# Side-chain replacements in a minibinder for TsaE

The target is the tRNA threonylcarbamoyladenosine biosynthesis protein TsaE from Desulfovibrionales.

Target sequence: MDRELRLADAAATLALGRALAKALTRESLPPALLLQGDLGAGKTTLVRGLVGSLPGSDQAEVSSPSFNICNLYPTTPPVAHCDLYRLEGMGPDDALLELLEDRTMLVVIEWAQFLDRKLWPDEALELSWFPTSAGRGLIIRTRGRTAREMLGSLAHELDHISNNPTGLQ

Starting binder sequence: MRRRSRRRFRYFLQVYPDPDNPDRFRVQAVFPGGSVYFYVSRDGTLELIESEGATPEEVEEIYEELQEFIERYGAKIFYFFRRR

This is the structural model for those sequences.
């Protein structure tokens, strides 16, 4: 299931992060978030919106992670935020692979395109940014049944967030 | 007034293996202006190593918050970062 959005500005990206946080925290086995896009696309801004909506957010400082190191945010649930930019040309270590299977925290991966797709978790939301003439485009794809059902349940909220909403109705 | 009308202390954690002791992790709490470093043992014991740019009050606050975090989730949450 694919969903295309237009994100007019940072506020829209933050709102998307908030919407995803609500949906993910309702799951006992939440999908991983796999973020694919160039520098400045809005990946870390999305993480700020997501973390900012969680209990404990007043104690969490969202920052771009160092390569090969994940940031752990002290929210409920905890958020593991990793950047795979330096993984290109290198295989992931066992710790990263086990984190991707973790069910006790929300896992968010920037630059996920550098992880071989054979190693992607069975449940994931794949967010791919692309440039547009006015802001950013975003495609959300799902992997796994939980992710598909979650994206379907968000349809109206995603319409509202999109820069090109169906709100002409 | 609420007891924790304390400063809004925002941080994130970075977890590293301890090359000298595979049964514990080094945890760095990073915040604007500094860091506090801890050992976290398998049993959840938390030991201050050092701090950079942190006041004694900030160190104590981070220590208390990390203890609560470990009580809630267990020290095993850090062991994902150690498995190789």
């Amino acid at each position: 299931m694919d969903r295309e959005l237009r994100l007019a500005d940072a506020a829209a990206t933050l709102a998307l992060g908030r919407a995803l946080a609500k949906a993910l925290t309702r799951e006992s086995l939440p999908p991983a978030l796999l973020l694919q896009g160039d520098l400045g696309a809005g990946k870390t801004t999305l993480v700020r919106g997501l973390v900012g909506s969680l209990p404990g957010s007043d104690q969490a400082e969202v920052s771009s992670p160092s390569f090969n190191i994940c940031n752990l945010y002290p929210t409920t649930p905890p958020v593991a935020h990793c950047d795979l930019y330096r993984l290109e040309g290198m295989g992931p270590d066992d710790a990263l692979l086990e984190l991707l299977e973790d069910r006790t925290m929300l896992v968010v991966i920037e630059w996920a395109q550098f992880l071989d797709r054979k190693l992607w978790p069975d449940e994931a939301l794949e967010l791919s940014w692309f440039p547009t003439s006015a802001g950013r485009g975003l495609i959300i794809r799902t992997r796994g049944r939980t992710a598909r059902e979650m994206l379907g349940s968000l349809a109206h909220e995603l319409d509202h967030i999109s820069n090109n909403p169906t709100g002409l109705q | 007034m609420r007891r924790r009308s304390r400063r809004r202390f925002r941080y994130f954690l970075q977890v590293y293996p301890d090359p000298d002791n595979p049964d514990r992790f080094r945890v760095q709490a990073v915040f604007p202006g500094g860091s506090v470093y801890f050992y976290v043992s398998r049993d959840g014991t938390l030991e201050l190593i050092e701090s950079e740019g942190a006041t004694p009050e900030e160190v104590e606050e981070i220590y208390e918050e990390l203890q609560e975090f470990i009580e809630r989730y267990g020290a095993k949450i850090f062991y994902f970062f150690r498995r190789r």

Every structure here, and every gain, loss or tie in binding, is computed rather than measured.

## R6Q, R8S, F12W and Q14M

Q: Binder loop residue Arg6 grazes target Gln59, while Arg8 has no stable contact. On the binder's first strand, Phe12 rests against target Glu61, Ser63, Asn71 and Tyr73, and Gln14 touches target Ile69 and hydrogen-bonds to Asn71. Consider R6Q, R8S, F12W and Q14M together. Do they raise, lower or preserve predicted binding?

A: They lower it sharply, and the mutant cannot be placed reliably on the target. Tryptophan may be too bulky and methionine cannot reproduce glutamine's hydrogen bonding, but no single replacement can be blamed.

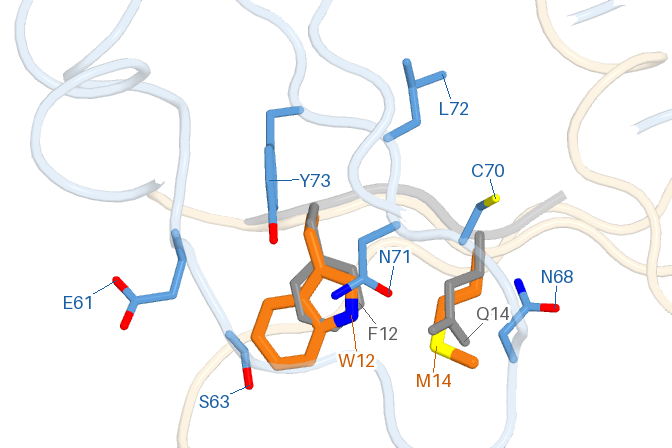
F12W and Q14M near target Glu61, Ser63, Asn71 and Tyr73, with old side chains gray, new ones orange and target residues blue. Each close-up shows one of several predicted models, with close polar atoms joined by dashes; the description keeps to bonds found in a majority of the models.

## F9Y, Y11F, F12S and F80I

Q: In the binder's loop, Phe9 brushes target Asp58 and Gln59, and Tyr11 pairs its backbone with target Gln59 and Glu61 while touching Pro74. Binder Phe12 lies against target Asn71 and Tyr73, and helical Phe80 meets target Asp102 and Met105. Is predicted binding lower or higher after F9Y, Y11F, F12S and F80I?

A: Much lower, again without a dependable binding position. Exchanging a well-packed ring for small, polar serine is a plausible cause.

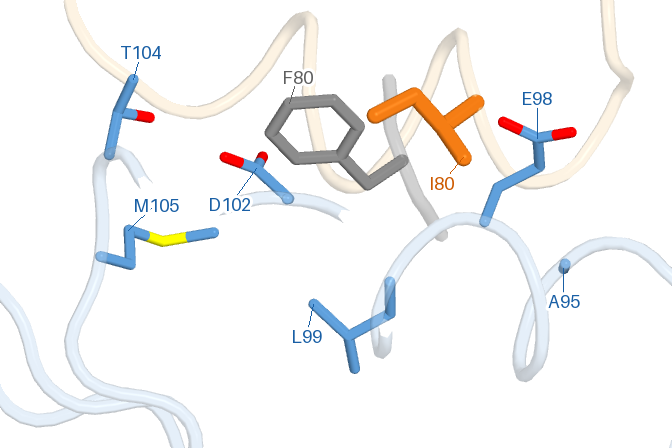
F80I near target Glu98, Leu99, Asp102 and Met105.

## R8Y, I77W, F80V and R84K

Q: Binder Arg8 has no regular partner. Its helix sets Ile77 against target Pro78 and Met105, and Phe80 against target Asp102 and Met105, while its terminal Arg84 touches target Asp94. I'm deciding whether to order R8Y, I77W, F80V and R84K together. Is this mutant predicted to bind better or worse?

A: Worse. Binder Trp77 reaches target Leu72 and Met105, Val80 meets target Leu99, and Tyr8 and Lys84 hold nothing. Binder Phe69 and Phe78 both lose target Leu72, so the large tryptophan may be displacing its neighbors.

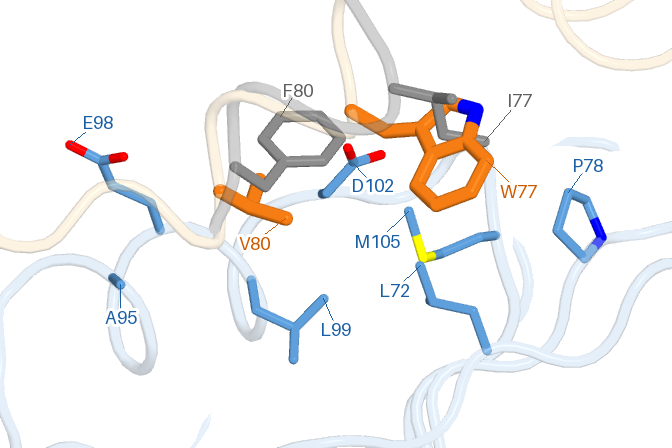
F80V and I77W near target Leu72, Pro78, Leu99 and Met105.

## F9Y, Y11F and F12S

Q: Binder Phe9, Tyr11 and Phe12 lie along the target's Asp58 to Ser63 loop, with Phe12 also reaching target Asn71 and Tyr73. Where does a mutant with only F9Y, Y11F and F12S stand in predicted binding?

A: Far behind the starting design, with no trustworthy placement. The earlier collapse therefore does not require F80I.

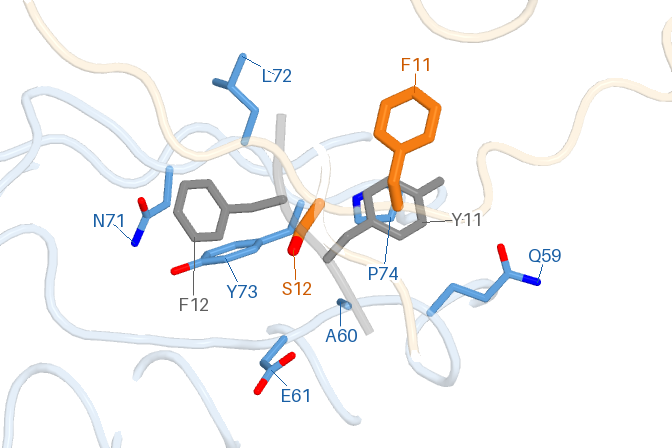
F12S and Y11F near target Gln59, Glu61, Asn71, Tyr73 and Pro74.

## F9L, R10T and L13F

Q: Binder Phe9 skims the target's Asp58 to Glu61 stretch, and Arg10 lies along it. On the binder's strand, Leu13 meets target Leu72 through both side chain and backbone. Consider F9L, R10T and L13F. What happens to predicted binding?

A: It drops, and the binder shifts. Its Phe13 keeps target Leu72, but Leu9 touches nothing steadily and Thr10 only grazes target Gln59 and Pro74. Binder Val15 gains a backbone bond to target Cys70, while Tyr11 loses its bonds to target Gln59 and Glu61. Arginine's long side chain may help hold these loops together.

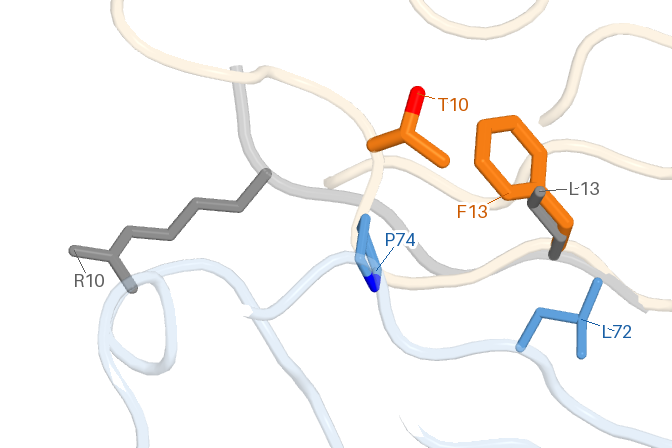
R10T and L13F near target Leu72 and Pro74, with the old binder laid onto the new pose.

## R42K

Q: Binder Arg42 sits in a loop without lasting target contact. Is predicted binding lower or higher after R42K?

A: Neither; essentially the same. Lysine keeps the charge and likewise finds no partner. The starting design remains the best design so far.

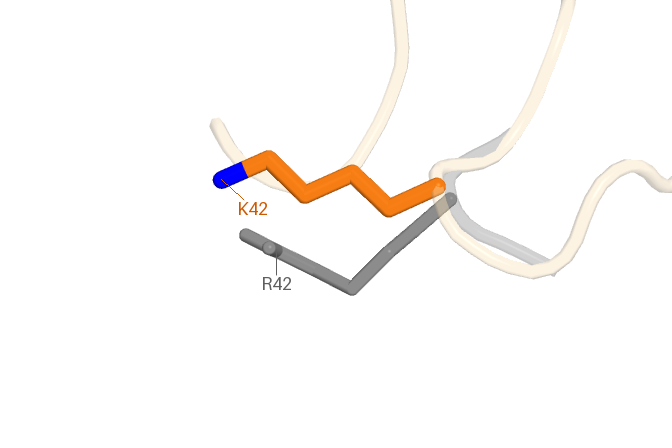
R42K, with no target residue close enough to draw.

## Y11F, E65Q, R72K and Y79R

Q: Binder Tyr11 pairs with the target backbone at Gln59 and Glu61 and touches Pro74. In the binder's helix, Glu65 rests on target Gln59, Arg72 hydrogen-bonds to target Thr76, and Tyr79 has no steady partner. Before ordering Y11F, E65Q, R72K and Y79R together, should I expect better or worse binding?

A: Much better, by prediction, and all four are carried forward. Binder Phe11 keeps tyrosine's contacts, Gln65 hydrogen-bonds to target Gln59, Lys72 only brushes target Thr76, and Arg79 just reaches target Glu98. Binder Ile77 moves from target Pro78 and Met105 to Leu72, which binder Phe78 releases. The new hydrogen bond and a more positive charge facing acidic target residues may both help, though neither is isolated.

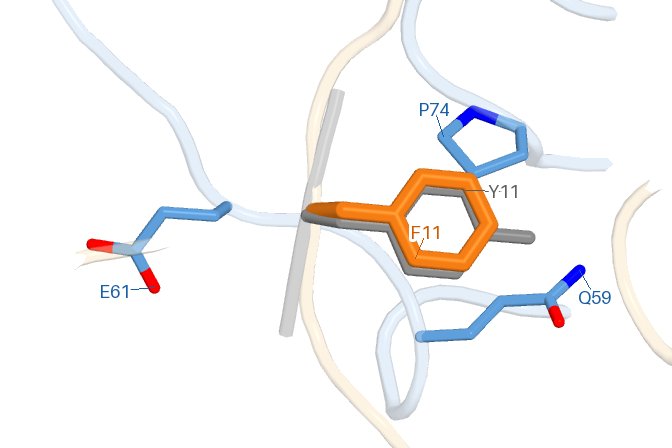
Y11F near target Gln59, Glu61 and Pro74.

## F9Y, F12S and F80I

Q: Binder Phe9 still skims target Asp58 and Gln59. Binder Phe12 now covers target Ser63, Asn71 and Tyr73, and Phe80 covers target Glu98, Leu99, Asp102 and Met105. Where do F9Y, F12S and F80I leave predicted binding relative to the best design so far?

A: Far behind. Binder Tyr9 behaves as before, while Ile80 hardly reaches target Glu98. Binder Ser12 touches target Tyr73 and hydrogen-bonds to the Glu61 backbone, but gives up Ser63 and Asn71. The strand seems to settle differently: binder Val15 gains backbone bonds to target Ile69 and Cys70, while Gln14 loses target Ile69 and Asn71.

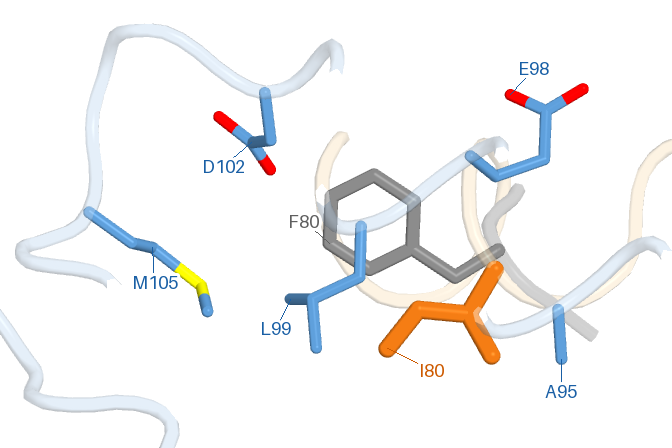
F80I near target Glu98, Leu99, Asp102 and Met105.

## F12I

Q: The ring of binder Phe12 spans target Ser63, Asn71 and Tyr73. Consider F12I alone. Does it raise, lower or preserve predicted binding?

A: It lowers it greatly. Isoleucine retains target Asn71 and Tyr73 but misses Ser63. Binder Gln14 and Tyr16 lose target Ile69, and Gln14 loses its bond to target Asn71, despite new contacts nearby. Being hydrophobic is apparently insufficient; the site seems to fit phenylalanine's particular shape.

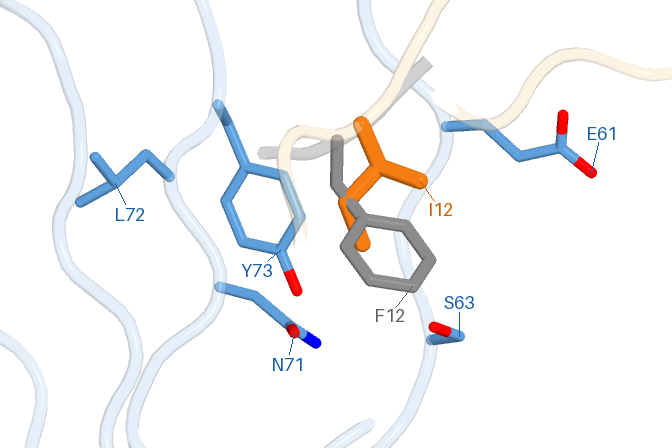
F12I near target Ser63, Asn71 and Tyr73.

## R8T, L13V and F81Y

Q: Binder Arg8 now forms a salt bridge with target Asp58, Leu13 nestles against target Leu72, and helical Phe81 touches target Ala95. Is predicted binding lower or higher after R8T, L13V and F81Y?

A: Much lower. Neutral threonine loses the salt bridge. Shorter valine keeps the backbone bond to target Leu72 but loses the packing, and tyrosine only skims target Cys70 and Ala95. Any of these losses could contribute.

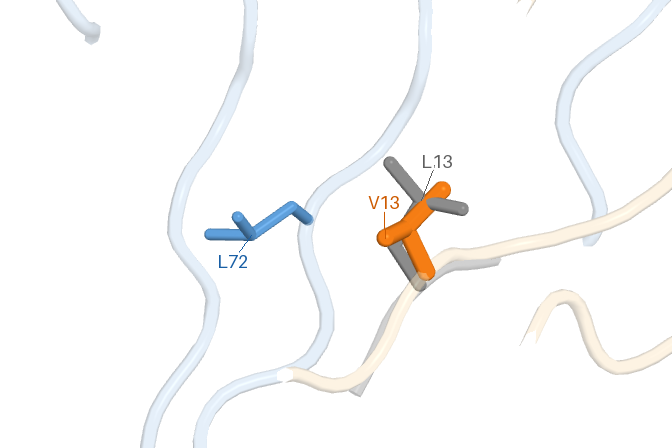
L13V beside target Leu72.

## R8K

Q: Binder Arg8 both touches target Asp58 and pairs with its charge. I'm weighing an order for R8K. Is it predicted to bind better or worse than the best design so far?

A: Far worse. Lysine touches target Asp58 and Gln59 without making the salt bridge, and binder Gln14 and Tyr16 lose target Ile69. Charge alone seems inadequate, so arginine's reach and forked hydrogen-bonding tip probably matter.

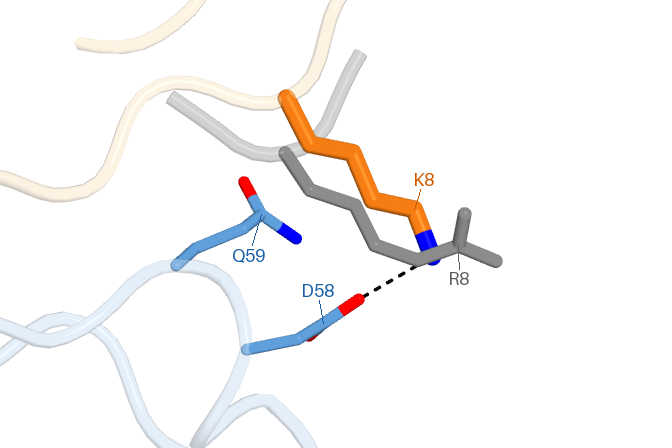
R8K near target Asp58 and Gln59.

## F9Y, F69E and I77V

Q: Binder Phe9 lightly touches target Asp58 and Gln59. From the binder's helix, Phe69 presses on target Leu72, Pro74 and Pro78, and Ile77 on the same leucine. Where does the F9Y, F69E and I77V mutant stand in predicted binding?

A: Far behind, with no reliable docking position. Putting charged glutamate against a nonpolar patch is the likeliest cause, although the other replacements may add to it.

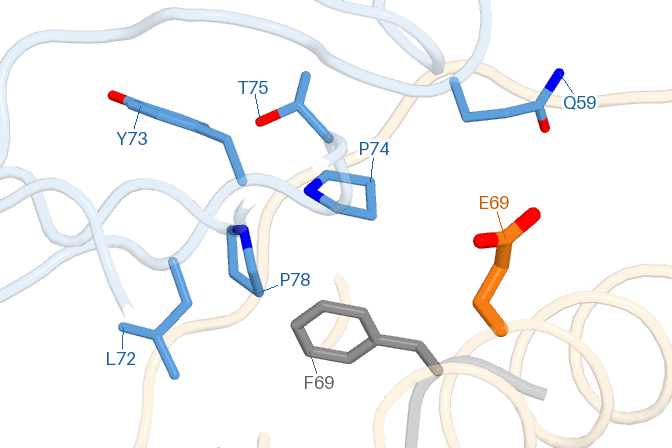
F69E near target Leu72, Pro74 and Pro78.

## F25L

Q: Binder Phe25, on the second strand, makes no persistent target contact. Consider F25L. Does predicted binding rise, fall or hold?

A: It rises, and this becomes the best design so far. Leucine also stays clear of the target. Elsewhere, binder Lys76 gains a hydrogen bond to target Thr104, and binder Tyr16 loses target Ile69. The contacts offer no direct explanation, though the binder's own packing may adjust.

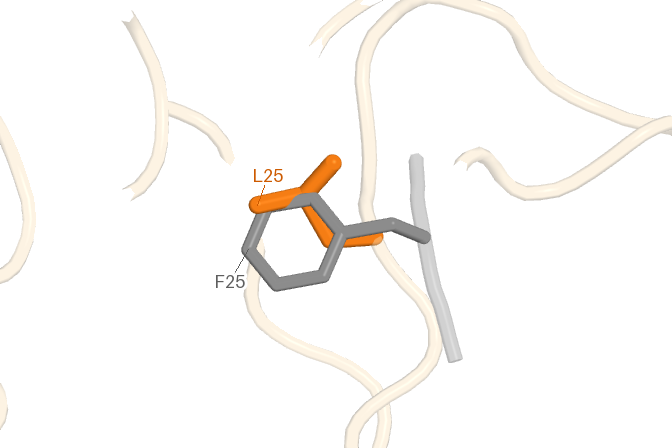
F25L, with no target residue near enough to draw.

## R10Y, F12Y, F80L and F81I

Q: Binder Arg10 follows target Asp58 to Glu61 and hydrogen-bonds to the backbone of Ser57 and Ala60. Binder Phe12 covers target Ser63, Asn71 and Tyr73, Phe80 covers target Glu98, Leu99, Asp102 and Met105, and Phe81 meets target Ala95. Is predicted binding lower or higher after R10Y, F12Y, F80L and F81I?

A: Much lower. Binder Tyr12 keeps the ring's contacts and adds target Glu61, but Tyr10 loses both backbone bonds. Binder Leu80 retains only target Leu99, and Ile81 has no partner. A weaker hold at both ends of the interface probably explains the drop.

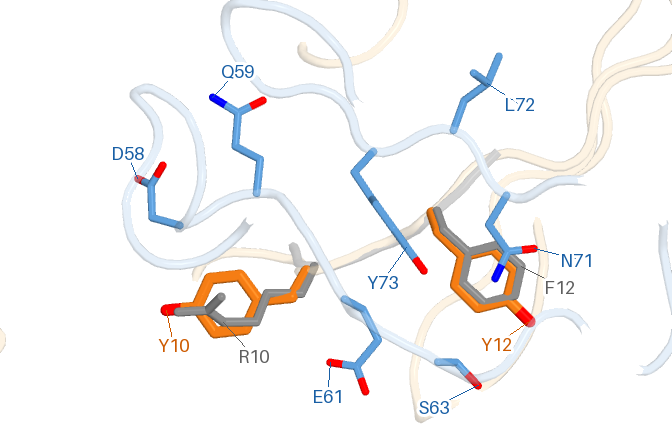
R10Y and F12Y near target Asp58, Gln59, Glu61, Asn71 and Tyr73.

## F12L, K72Y and R79Y

Q: Binder Phe12 sits on target Ser63, Asn71 and Tyr73, Lys72 grazes target Thr76, and Arg79 now forms salt bridges with target Glu98 and Asp102. If I order F12L, K72Y and R79Y together, is the prediction better or worse binding?

A: Far worse. Leucine trades target Ser63 for Glu61, neither tyrosine engages the target, and binder Phe81 loses target Ala95. Removing the ring and the salt bridges could each be costly.

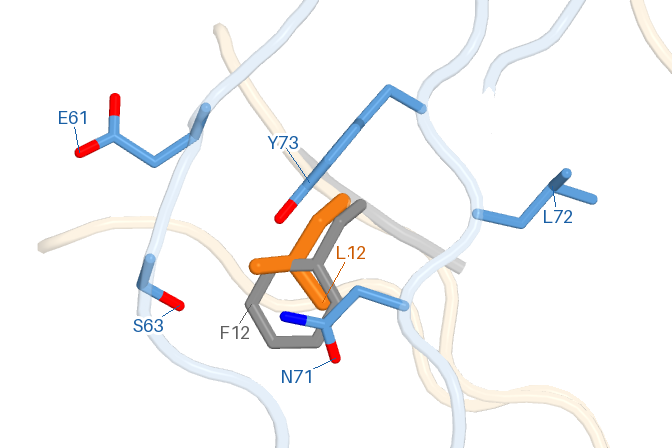
F12L near target Glu61, Ser63, Asn71 and Tyr73.

## P32A, F69W and F80I

Q: Binder loop residue Pro32 touches target Glu61, Phe69 rests on target Pro74 and Pro78, and Phe80 on target Glu98, Leu99, Asp102 and Met105. Where do P32A, F69W and F80I place predicted binding relative to the best design so far?

A: Ahead, and all three are kept. Binder Trp69 covers both prolines and target Leu72, and hydrogen-bonds to the backbone of target Thr75. Binder Ala32 loses contact, Ile80 gives up only target Asp102, and Arg84 gains a salt bridge to target Glu98. Tryptophan's broad ring and hydrogen-bond donor plausibly suit this patch, though the credit cannot be separated.

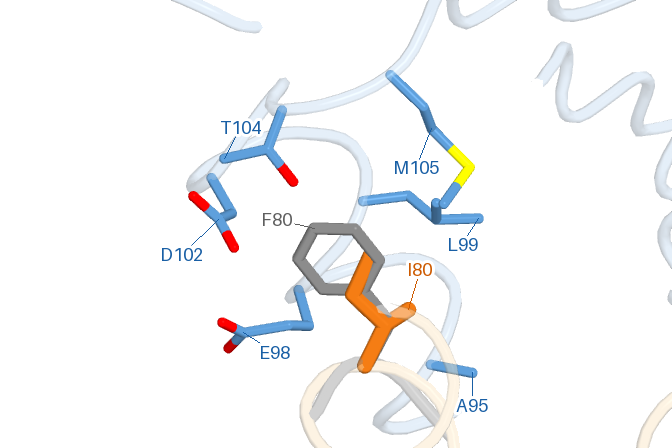
F80I near target Glu98, Leu99, Asp102 and Met105.

## K72E

Q: Binder Lys72 makes only glancing contact with target Thr76. Consider K72E. Does it raise, lower or preserve predicted binding?

A: It roughly preserves it. Glutamate has no steady partner, suggesting that charge matters little at this peripheral position. The replacement is not kept.

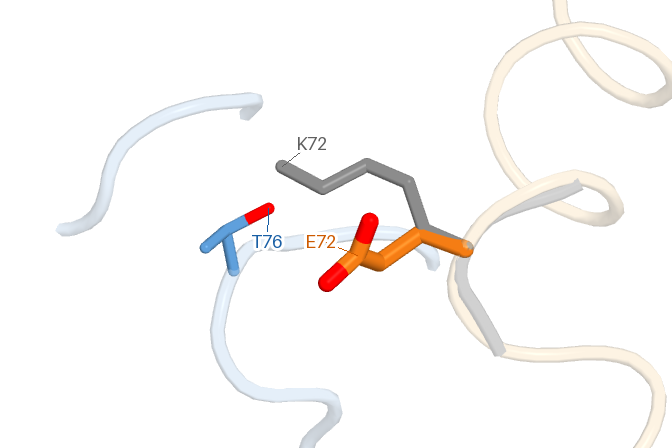
K72E beside target Thr76.

## What the predictions favor against TsaE

The best design overall carries Y11F, F25L, P32A, E65Q, F69W, R72K, Y79R and F80I, and is predicted to bind far better than the start.

Final binder sequence: MRRRSRRRFRFFLQVYPDPDNPDRLRVQAVFAGGSVYFYVSRDGTLELIESEGATPEEVEEIYEQLQEWIEKYGAKIFRIFRRR

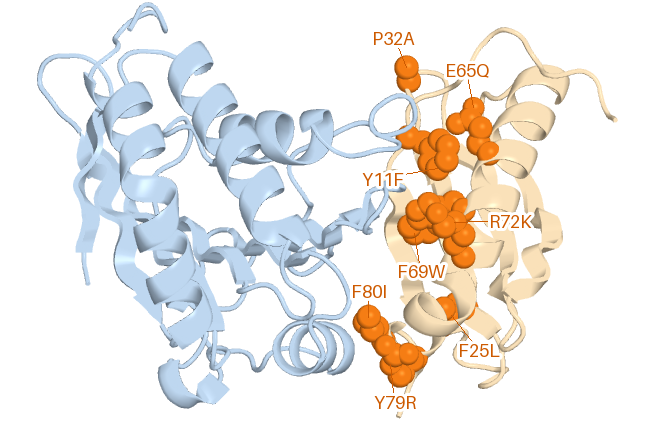
The final complex, with the target pale blue, the binder pale orange and side chains that differ from the start as orange spheres.

Along the target's Ser57 to Glu61 loop, the predictions favor binder Arg8 and Arg10, backbone pairing at position 11, and an amide at 65 facing target Gln59. On the target's strand, they favor binder Phe12 over Asn71 and Tyr73, Leu13 against Leu72, and Gln14 bonded to Asn71.

The target's Leu72, Pro74 and Pro78 patch appears to suit a large aromatic at binder position 69, supported by Ile77 and by binder Tyr73, which bonds to target Thr76. The target's acidic Glu98 and Asp102 pair with binder Arg79 and Arg84, beside hydrophobic side chains at 80 and 81. Several of these preferences rest on combined replacements.

The clearest changes to avoid are lysine at binder position 8 and isoleucine at 12, each of which sharply lowers predicted binding alone. Every mutant lacking Phe12 fares far worse, and the predictions also discourage a charge at 69 or the loss of Arg10.